# Designing a minibinder against a Leucobacter protein

The target was a putative translation initiation inhibitor from Leucobacter.

Target sequence: MTASRIHRYPVDTGAALSAEFTVLDGTAYFTVIPSAPGGGLSDGGILAQSEAVFDNLERKLAKIGAELASIAQMTIYLVDIGETRAAFNEVYARRMPQGRMPIRCAVGVAALARPDMLVEVSAVAEVPDTEG

Starting binder: HVTKQDIDDTIFAHDLARKQIVRLQNRIKAARKDGSLGDGERAALIKKLEDMIAIAHEVVAETAATLERLLAEYAAQ

The predicted pose of the binder on its target:
């Protein structure tokens, strides 16, 4: 009997507390943080972290057969939102496809999971070509 | 122990990445023919599509290796 319609990647998460992404009925769910390629967070405050978030969104979207235009919903968590929102929005406007913007919600939070993390994004995206 | 769900999830991700490679290859082909793109725009688009293909190939390789292991373990239990 099939236990779940949710597909997870990867199936072996080791000690990780989350999958990289899940897919349910052609819809993918995932988060990104502003991690740098060498580990740790991207240096250079909110502007650098916002660029890293979009790089990491694109990398994860490529794994699911999708692209930035495939994002249906984006929730943006910002530390010190009064100071960080403008810089994040500048990067967002440049990186996101004109005419294909998702619904979005930006909220200020007291802290994120890592001490210097200023932004985290939760995304819901359409997975193209998912008829199985 | 390995479940049928683990195997199904691995097959799902493998098939998704394989389909992505084909779709991206078709997009590169279309970009080469697209007269509305400037030379710089075309080169940048093709580079981005090639990078996405490389990522999809990583998923294909990872899931193929995982599937081989899962099938062997499933059969042994």
């Amino acid at each position: 009997m099939t236990a779940s319609r949710i597909h997870r990647y990867p199936v072996d998460t080791g000690a990780a507390l989350s999958a990289e992404f899940t897919v349910l009925d052609g819809t993918a769910y995932f988060t990104v943080i502003p991690s740098a390629p060498g580990g740790g967070l991207s240096d250079g405050g909110i502007l650098a972290q916002s660029e890293a978030v979009f790089d990491n969104l694109e990398r994860k979207l490529a794994k699911i057969g999708a692209e930035l235009a495939s994002i249906a919903q984006m929730t943006i968590y910002l530390v010190d939102i009064g100071e960080t929102r403008a810089a994040f929005n500048e990067v967002y406007a440049r990186r996101m496809p004109q005419g294909r913007m998702p619904i979005r919600c930006a909220v200020g939070v007291a802290a994120l999971a890592r001490p210097d993390m200023l932004v985290e994004v939760s995304a819901v995206a359409e997975v193209p070509d998912t008829e199985g | 122990h390995v479940t049928k769900q683990d195997i199904d999830d691995t097959i799902f991700a493998h098939d998704l990445a394989r389909k992505q490679i084909v779709r991206l290859q078709n997009r590169i082909k279309a970009a080469r023919k697209d007269g509305s793109l400037g030379d710089g725009e075309r080169a940048a688009l093709i580079k981005k599509l090639e990078d996405m293909i490389a990522i999809a190939h990583e998923v294909v390789a990872e899931t193929a290796a995982t599937l081989e292991r899962l099938l062997a373990e499933y059969a042994a239990q």

Every structure and binding outcome here is a computed prediction, with no experimental measurement behind it.

## Round 1: R23P/I55Y

R23P/I55Y was predicted to bind far more weakly than the starting design. The binder's Arg23 had hydrogen-bonded to the backbone of target Gly65 and rested against Pro128, while Ile55 lay against target Arg59, Ala62 and Lys63. The variant could not be placed reliably. Proline may have disrupted the first helix, or tyrosine crowded the second helix's footing.

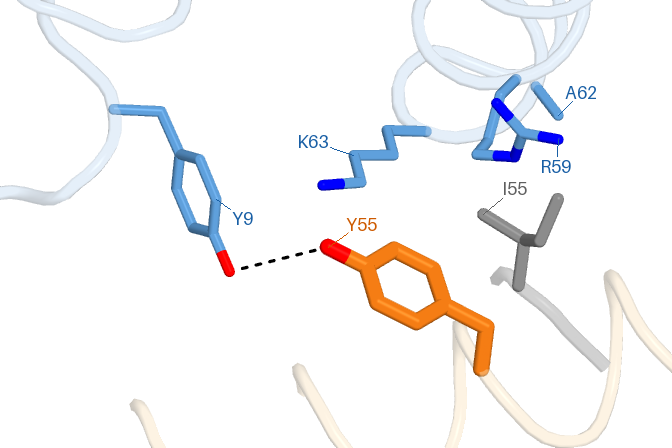
I55Y near Tyr9, Arg59, Ala62 and Lys63, with the old side chain in gray, the new one in orange and target residues in blue. Here and below, any dashes link polar atoms that lie close in one sampled model; the text goes by what most predictions agree on, which may be fewer bonds.

## Round 2: D9L

With D9L, predicted affinity fell steeply. Asp9, on the binder's first helix, had leaned on target His7 and hydrogen-bonded to it. Leucine is similar in size but its side chain cannot make that bond, which probably explains why no trustworthy complex emerged.

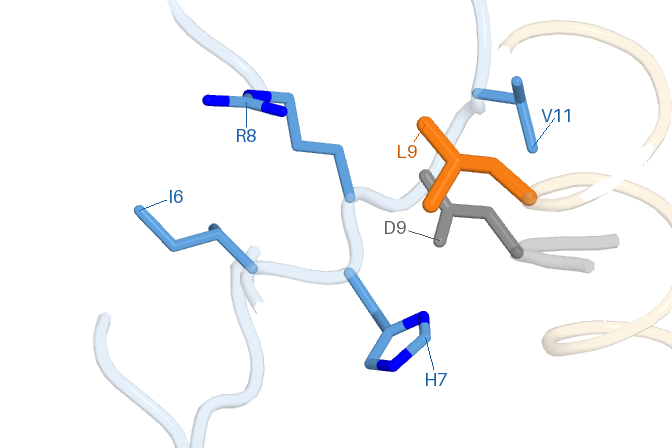
D9L beside target Ile6, His7, Arg8 and Val11.

## Round 3: K48R/E58S

K48R/E58S outperformed the starting design in silico by a wide margin and became the current lead. On the second helix, Lys48 had formed a salt bridge with target Glu58; Arg48 paired with target Glu67 instead. The binder's own position 58 made no lasting contact as glutamate or serine. Binder Gln20 also gained a hydrogen bond to the backbone of target Pro128, and Met52 reached target Glu67. Arginine's broad charged tip plausibly suited this acidic patch, though neither swap was tested alone.

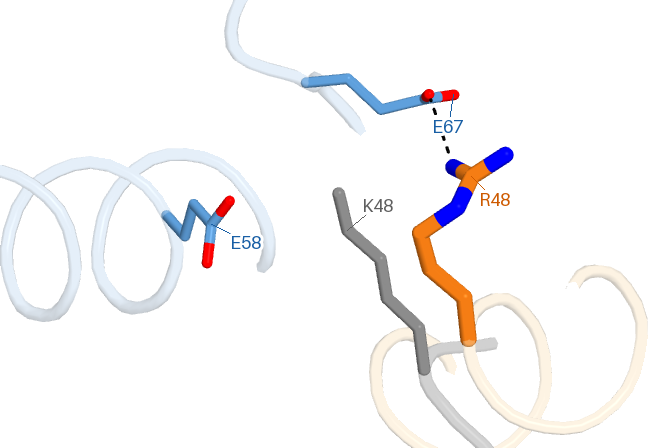
K48R with target Glu58 and Glu67.

## Round 4: L16F

L16F was predicted to weaken binding sharply. Leu16, on the binder's first helix, had nestled against target Ile64 and Val127, and with phenylalanine the binding mode became uncertain. Both residues are hydrophobic, so the ring's size or shape was the likely obstacle.

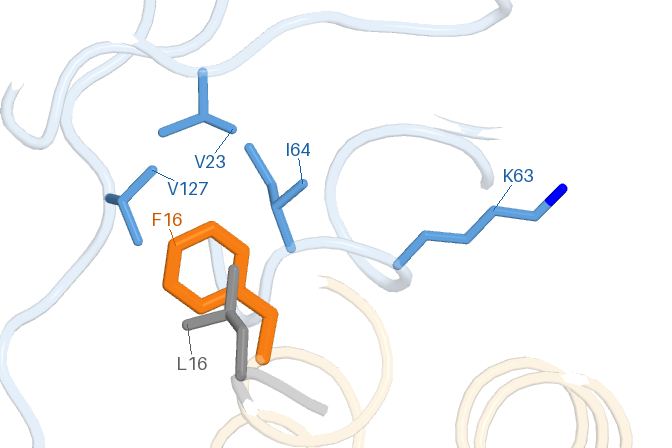
L16F among target Val23, Lys63, Ile64 and Val127.

## Round 5: Q20Y/R23Q

Predicted affinity dropped a long way with Q20Y/R23Q. Binder Gln20 had contacted target Ile64, Gly65 and Thr130 and bonded to the Pro128 backbone; tyrosine kept only Gly65. Gln23 merely grazed target Asp129 and Thr130, giving up arginine's bond to Gly65, and binder Met52 lost touch with Gly65 too. Losing both backbone hydrogen bonds probably loosened the hold on these loops.

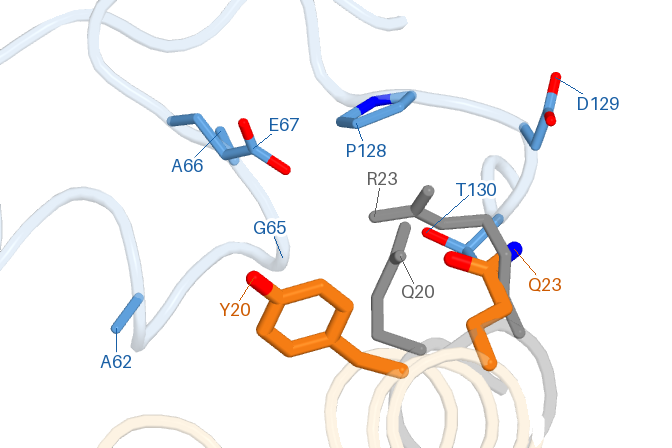
Q20Y/R23Q near target Gly65, Pro128, Asp129 and Thr130.

## Round 6: D6F/K19R

D6F/K19R badly underperformed the current lead in silico. On the first helix, Asp6 had only skimmed target Val11, and Lys19 had lain against target Thr130. The variant had no dependable placement, and those modest contacts did not explain so large a loss.

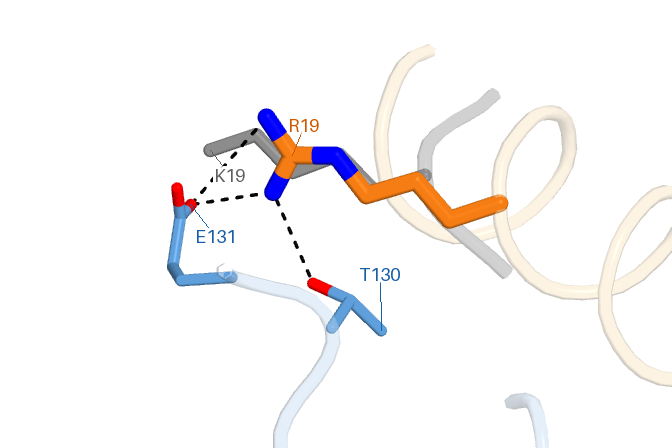
K19R beside target Thr130 and Glu131.

## Round 7: R23Y/R69E

R23Y/R69E was predicted to diminish binding greatly, and its position on the target was unresolved. Tyrosine replaced the arginine that bonded to the backbone of target Gly65. Late in the second helix, glutamate reversed the charge of Arg69, which had formed a salt bridge with target Asp12. Either the missing bond or charge repulsion could have been responsible.

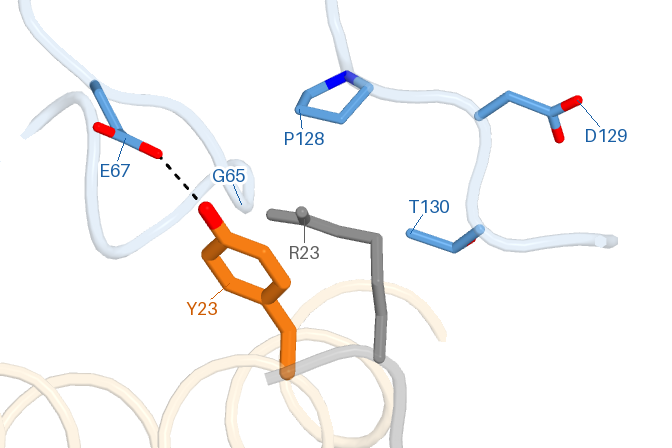
R23Y near target Gly65, Glu67, Pro128 and Thr130.

## Round 8: T66V/R69A

For T66V/R69A, the prediction was much weaker binding. Binder Thr66 had brushed target Val11 and Arg69 had paired with target Asp12, but neither replacement held a contact. Farther along the same helix, Arg48 lost its bridge to target Glu67 and Val59 left target Tyr9, suggesting that the helix as a whole sat less well.

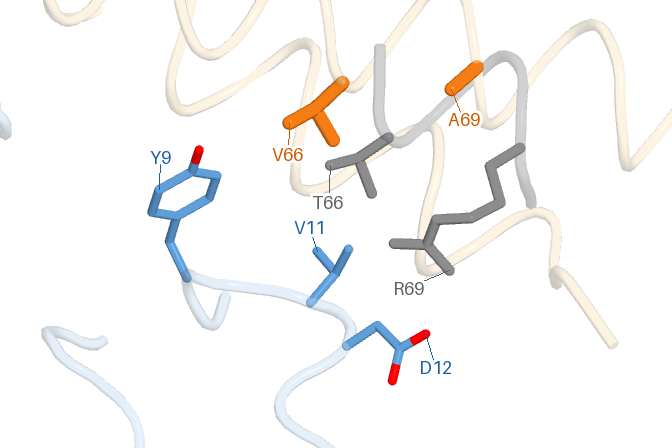
T66V/R69A near target Tyr9, Val11 and Asp12.

## Round 9: Q5M/R69N

Q5M/R69N brought a large fall in predicted affinity. Binder Gln5 had hydrogen-bonded to the backbone of target Ser4, a role methionine could not fill, and neutral Asn69 did not engage target Asp12. Binder Asp9 also lost contact with target Val11. The pair removed a polar tether from each helix, and their separate costs remained unknown.

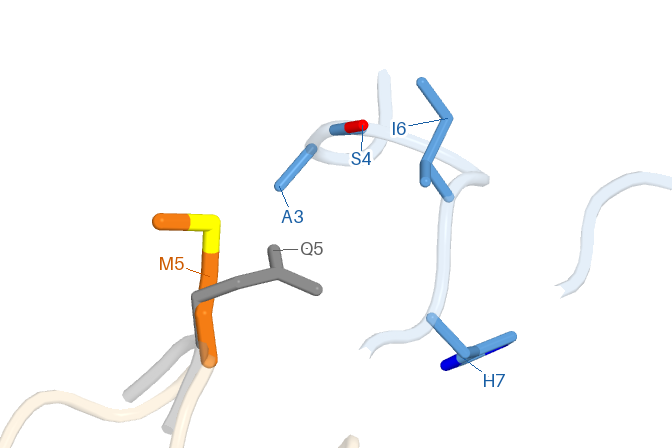
Q5M near target Ala3, Ser4, Ile6 and His7.

## Round 10: L70T

L70T was predicted to bind much more weakly. Binder Leu70 had made only glancing contact with target Val11, and threonine made none that persisted. Yet distant interactions vanished: Gln20 with target Ile64 and Pro128, and Arg48 with target Glu67. Threonine is less at home in a helix than leucine, so the swap may have unsettled the binder itself.

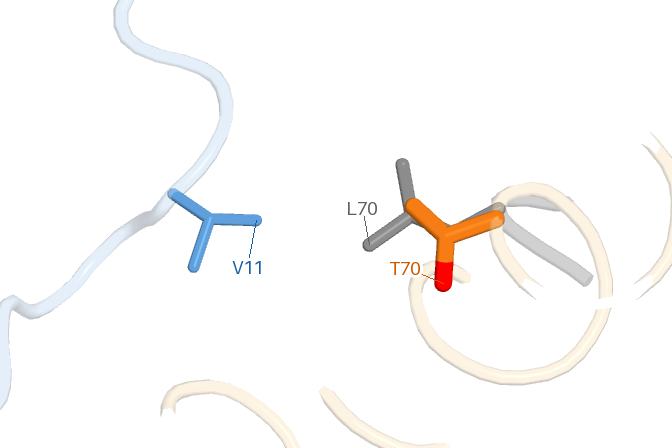
L70T beside target Val11.

## Round 11: F12H/R23Y

F12H/R23Y underperformed severely in silico and gave no credible docked arrangement. Binder Phe12 had covered His7 and Val23 on the target's strands, where the smaller, more polar histidine would probably bury less well. As in round 7, tyrosine also displaced the arginine bonded to target Gly65, so the blame could not be assigned.

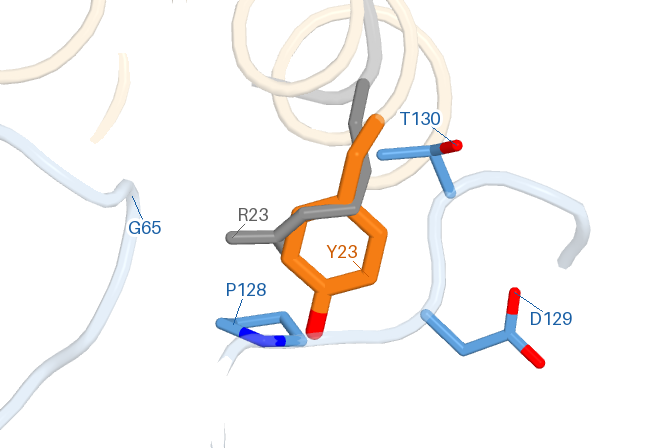
R23Y with target Gly65, Pro128, Asp129 and Thr130.

## Round 12: D6Y/D8E

D6Y/D8E was predicted to weaken binding considerably. Binder Tyr6 settled against target Val11, which aspartate had scarcely reached, while position 8 had no stable target partner before or after. These contacts did not account for the loss.

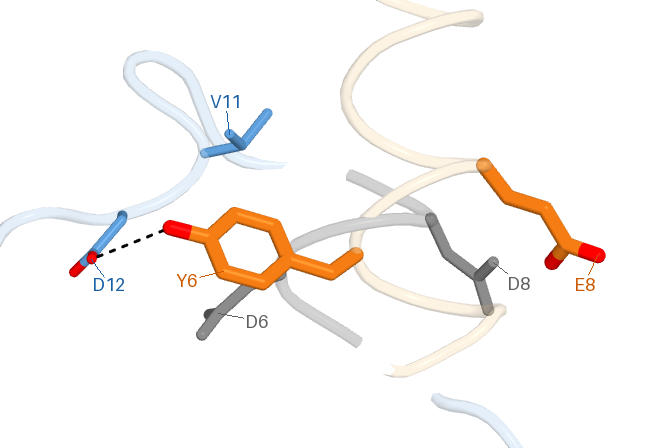
D6Y/D8E near target Val11 and Asp12.

## Round 13: A13F

Predicted affinity rose with A13F, which became the current lead. Ala13, on the binder's first helix, had touched only target Tyr9. Phenylalanine kept that contact and spread across His7, Arg8, Phe21 and Val23. The ring apparently filled room that alanine had left over this partly aromatic strand surface.

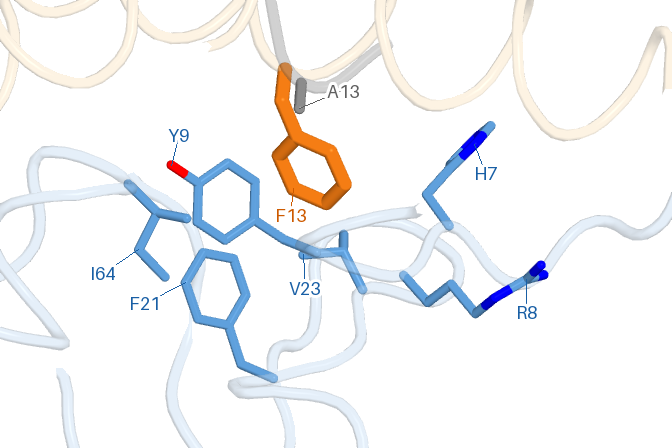
A13F against target His7, Arg8, Tyr9, Phe21 and Val23.

## Round 14: Q20L/R69D

Q20L/R69D was predicted to bind far more weakly than the current lead, and the model could not settle on a complex. Leucine lacked the amide with which binder Gln20 had bonded to the target's Pro128 backbone. Aspartate put a negative charge where Arg69 had met target Asp12. Both were plausible liabilities.

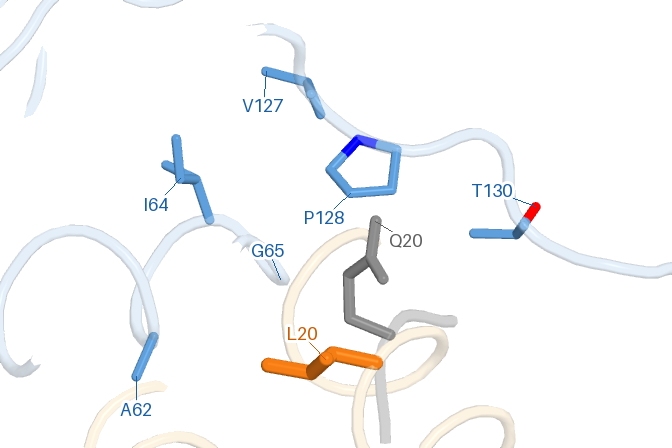
Q20L near target Ile64, Gly65, Pro128 and Thr130.

## Round 15: K19R/R27N

With K19R/R27N, predicted affinity fell heavily. In the current lead, Lys19 touched target Thr130 and formed a salt bridge with Glu131, while Arg27 bridged to target Glu67. Neither new residue kept a partner, and binder Gln20 slipped off Thr130. Short, neutral asparagine was a likely culprit, although it was never tried alone.

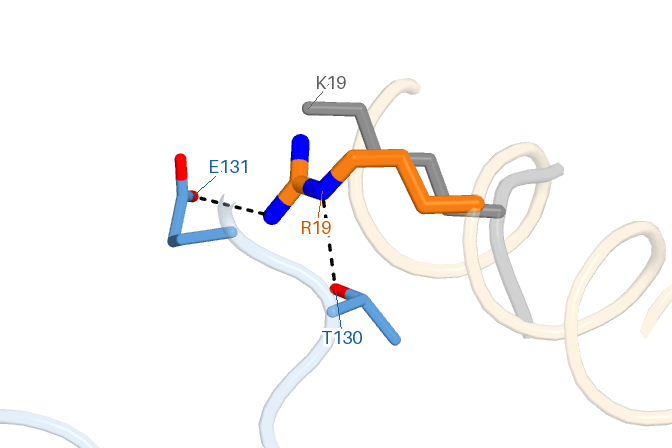
K19R near target Thr130 and Glu131.

## Round 16: D51W/A56L

D51W/A56L was predicted to boost binding and took over as the current lead. On the second helix, Asp51 had lacked a regular partner, whereas tryptophan lay across Glu58, Arg59 and Ala62 of a target helix. Ala56 had just reached target Ala62; leucine met Ala62, Lys63 and Gly65. The gain probably came from burying more surface, including the nonpolar stems of charged side chains, but it belonged to the pair.

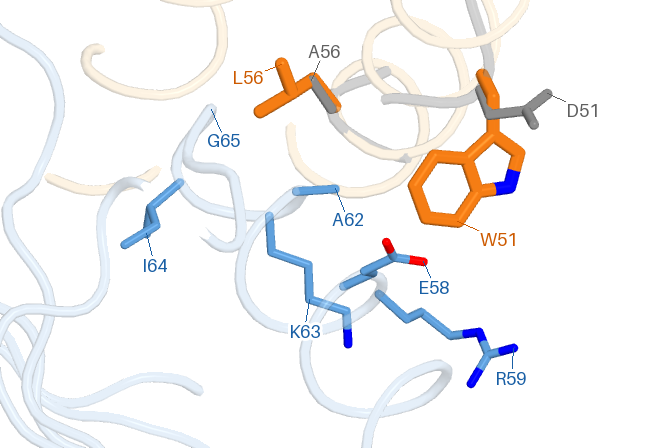
D51W/A56L against target Glu58, Arg59, Ala62, Lys63 and Gly65.

## Round 17: F13I/K19R

F13I/K19R left predicted affinity about level and was not carried forward. Binder Ile13 retained target Tyr9 and Phe21 but gave up His7, Arg8 and Val23. Arg19 kept lysine's contact with target Thr130 and added a hydrogen bond to it. Binder Gln5 and Arg23 gained contacts with target Ser4 and Thr130 respectively, while Gln20 traded its contact with Thr130 for one with Pro128. Gains may have offset losses. Arg19 was tolerated here, so it need not have caused the falls in rounds 6 and 15.

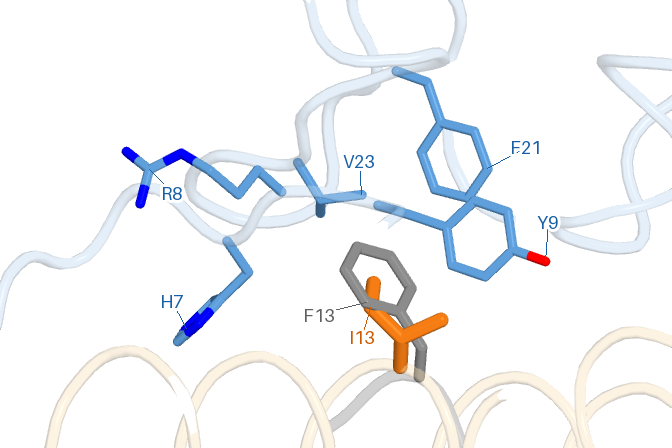
F13I near target His7, Arg8, Tyr9, Phe21 and Val23.

## Round 18: E62N

E62N made little difference to predicted binding, and the current lead stayed. Glu62, on the binder's second helix, had hydrogen-bonded to target Tyr9, which the shorter asparagine hardly reached. That bond evidently contributed little in the model.

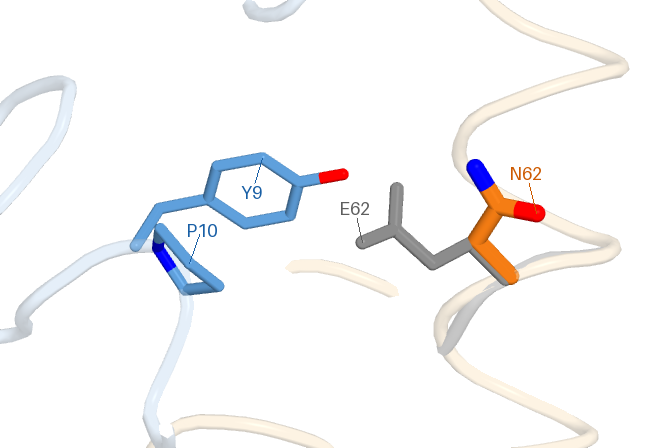
E62N beside target Tyr9 and Pro10.

## The final design

The best design overall came from round 16 and carried A13F/K48R/D51W/A56L/E58S. It was predicted to bind far more tightly than the starting design, with a confidently modelled interface.

Final binder: HVTKQDIDDTIFFHDLARKQIVRLQNRIKAARKDGSLGDGERAALIKRLEWMIAILHSVVAETAATLERLLAEYAAQ

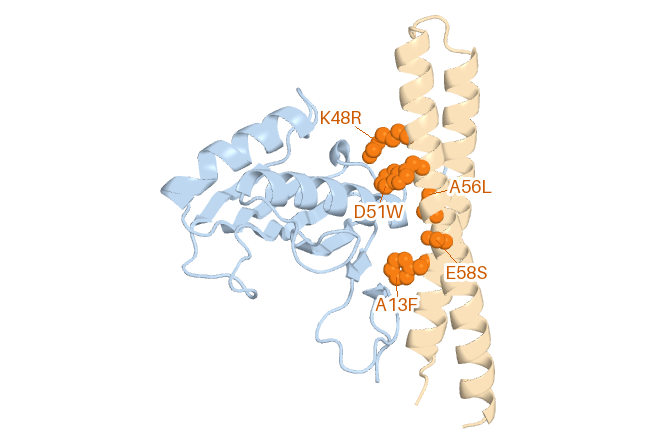
The final complex, with the target in pale blue, the binder in pale orange and side chains that differ from the start as orange spheres.

## What this target wants from a binder

The predictions favored well-fitted hydrophobic side chains on both binder helices. On the first, Phe12 and Phe13 covered the target strands around His7, Tyr9, Phe21 and Val23, with isoleucine a possible alternative at 13. Position 16 preferred leucine to phenylalanine against target Ile64 and Val127. On the second, Trp51, Met52, Ile55, Leu56 and Val59 lined the target helix around Ala62 and Lys63.

Around these, the predictions favored polar groups with specific partners: Asp9 for target His7, and Gln5, Gln20 and Arg23 for the target backbone at Ser4, Pro128 and Gly65. Arg27 and Arg48 supplied positive charge for target Glu67, with Arg48 also reaching target Glu58 in the final model. The bond from binder Glu62 appeared dispensable.

The models argued against leucine at binder position 9, threonine at 70 and, less directly, aromatics at 6 or the loss of those polar anchors. Every variant replacing Arg69 also fared much worse, although each carried another swap and its bridge to target Asp12 was absent from the final interface. Added bulk was favored only in places: at 13, and at 51 and 56 together, where short side chains had left target surface uncovered.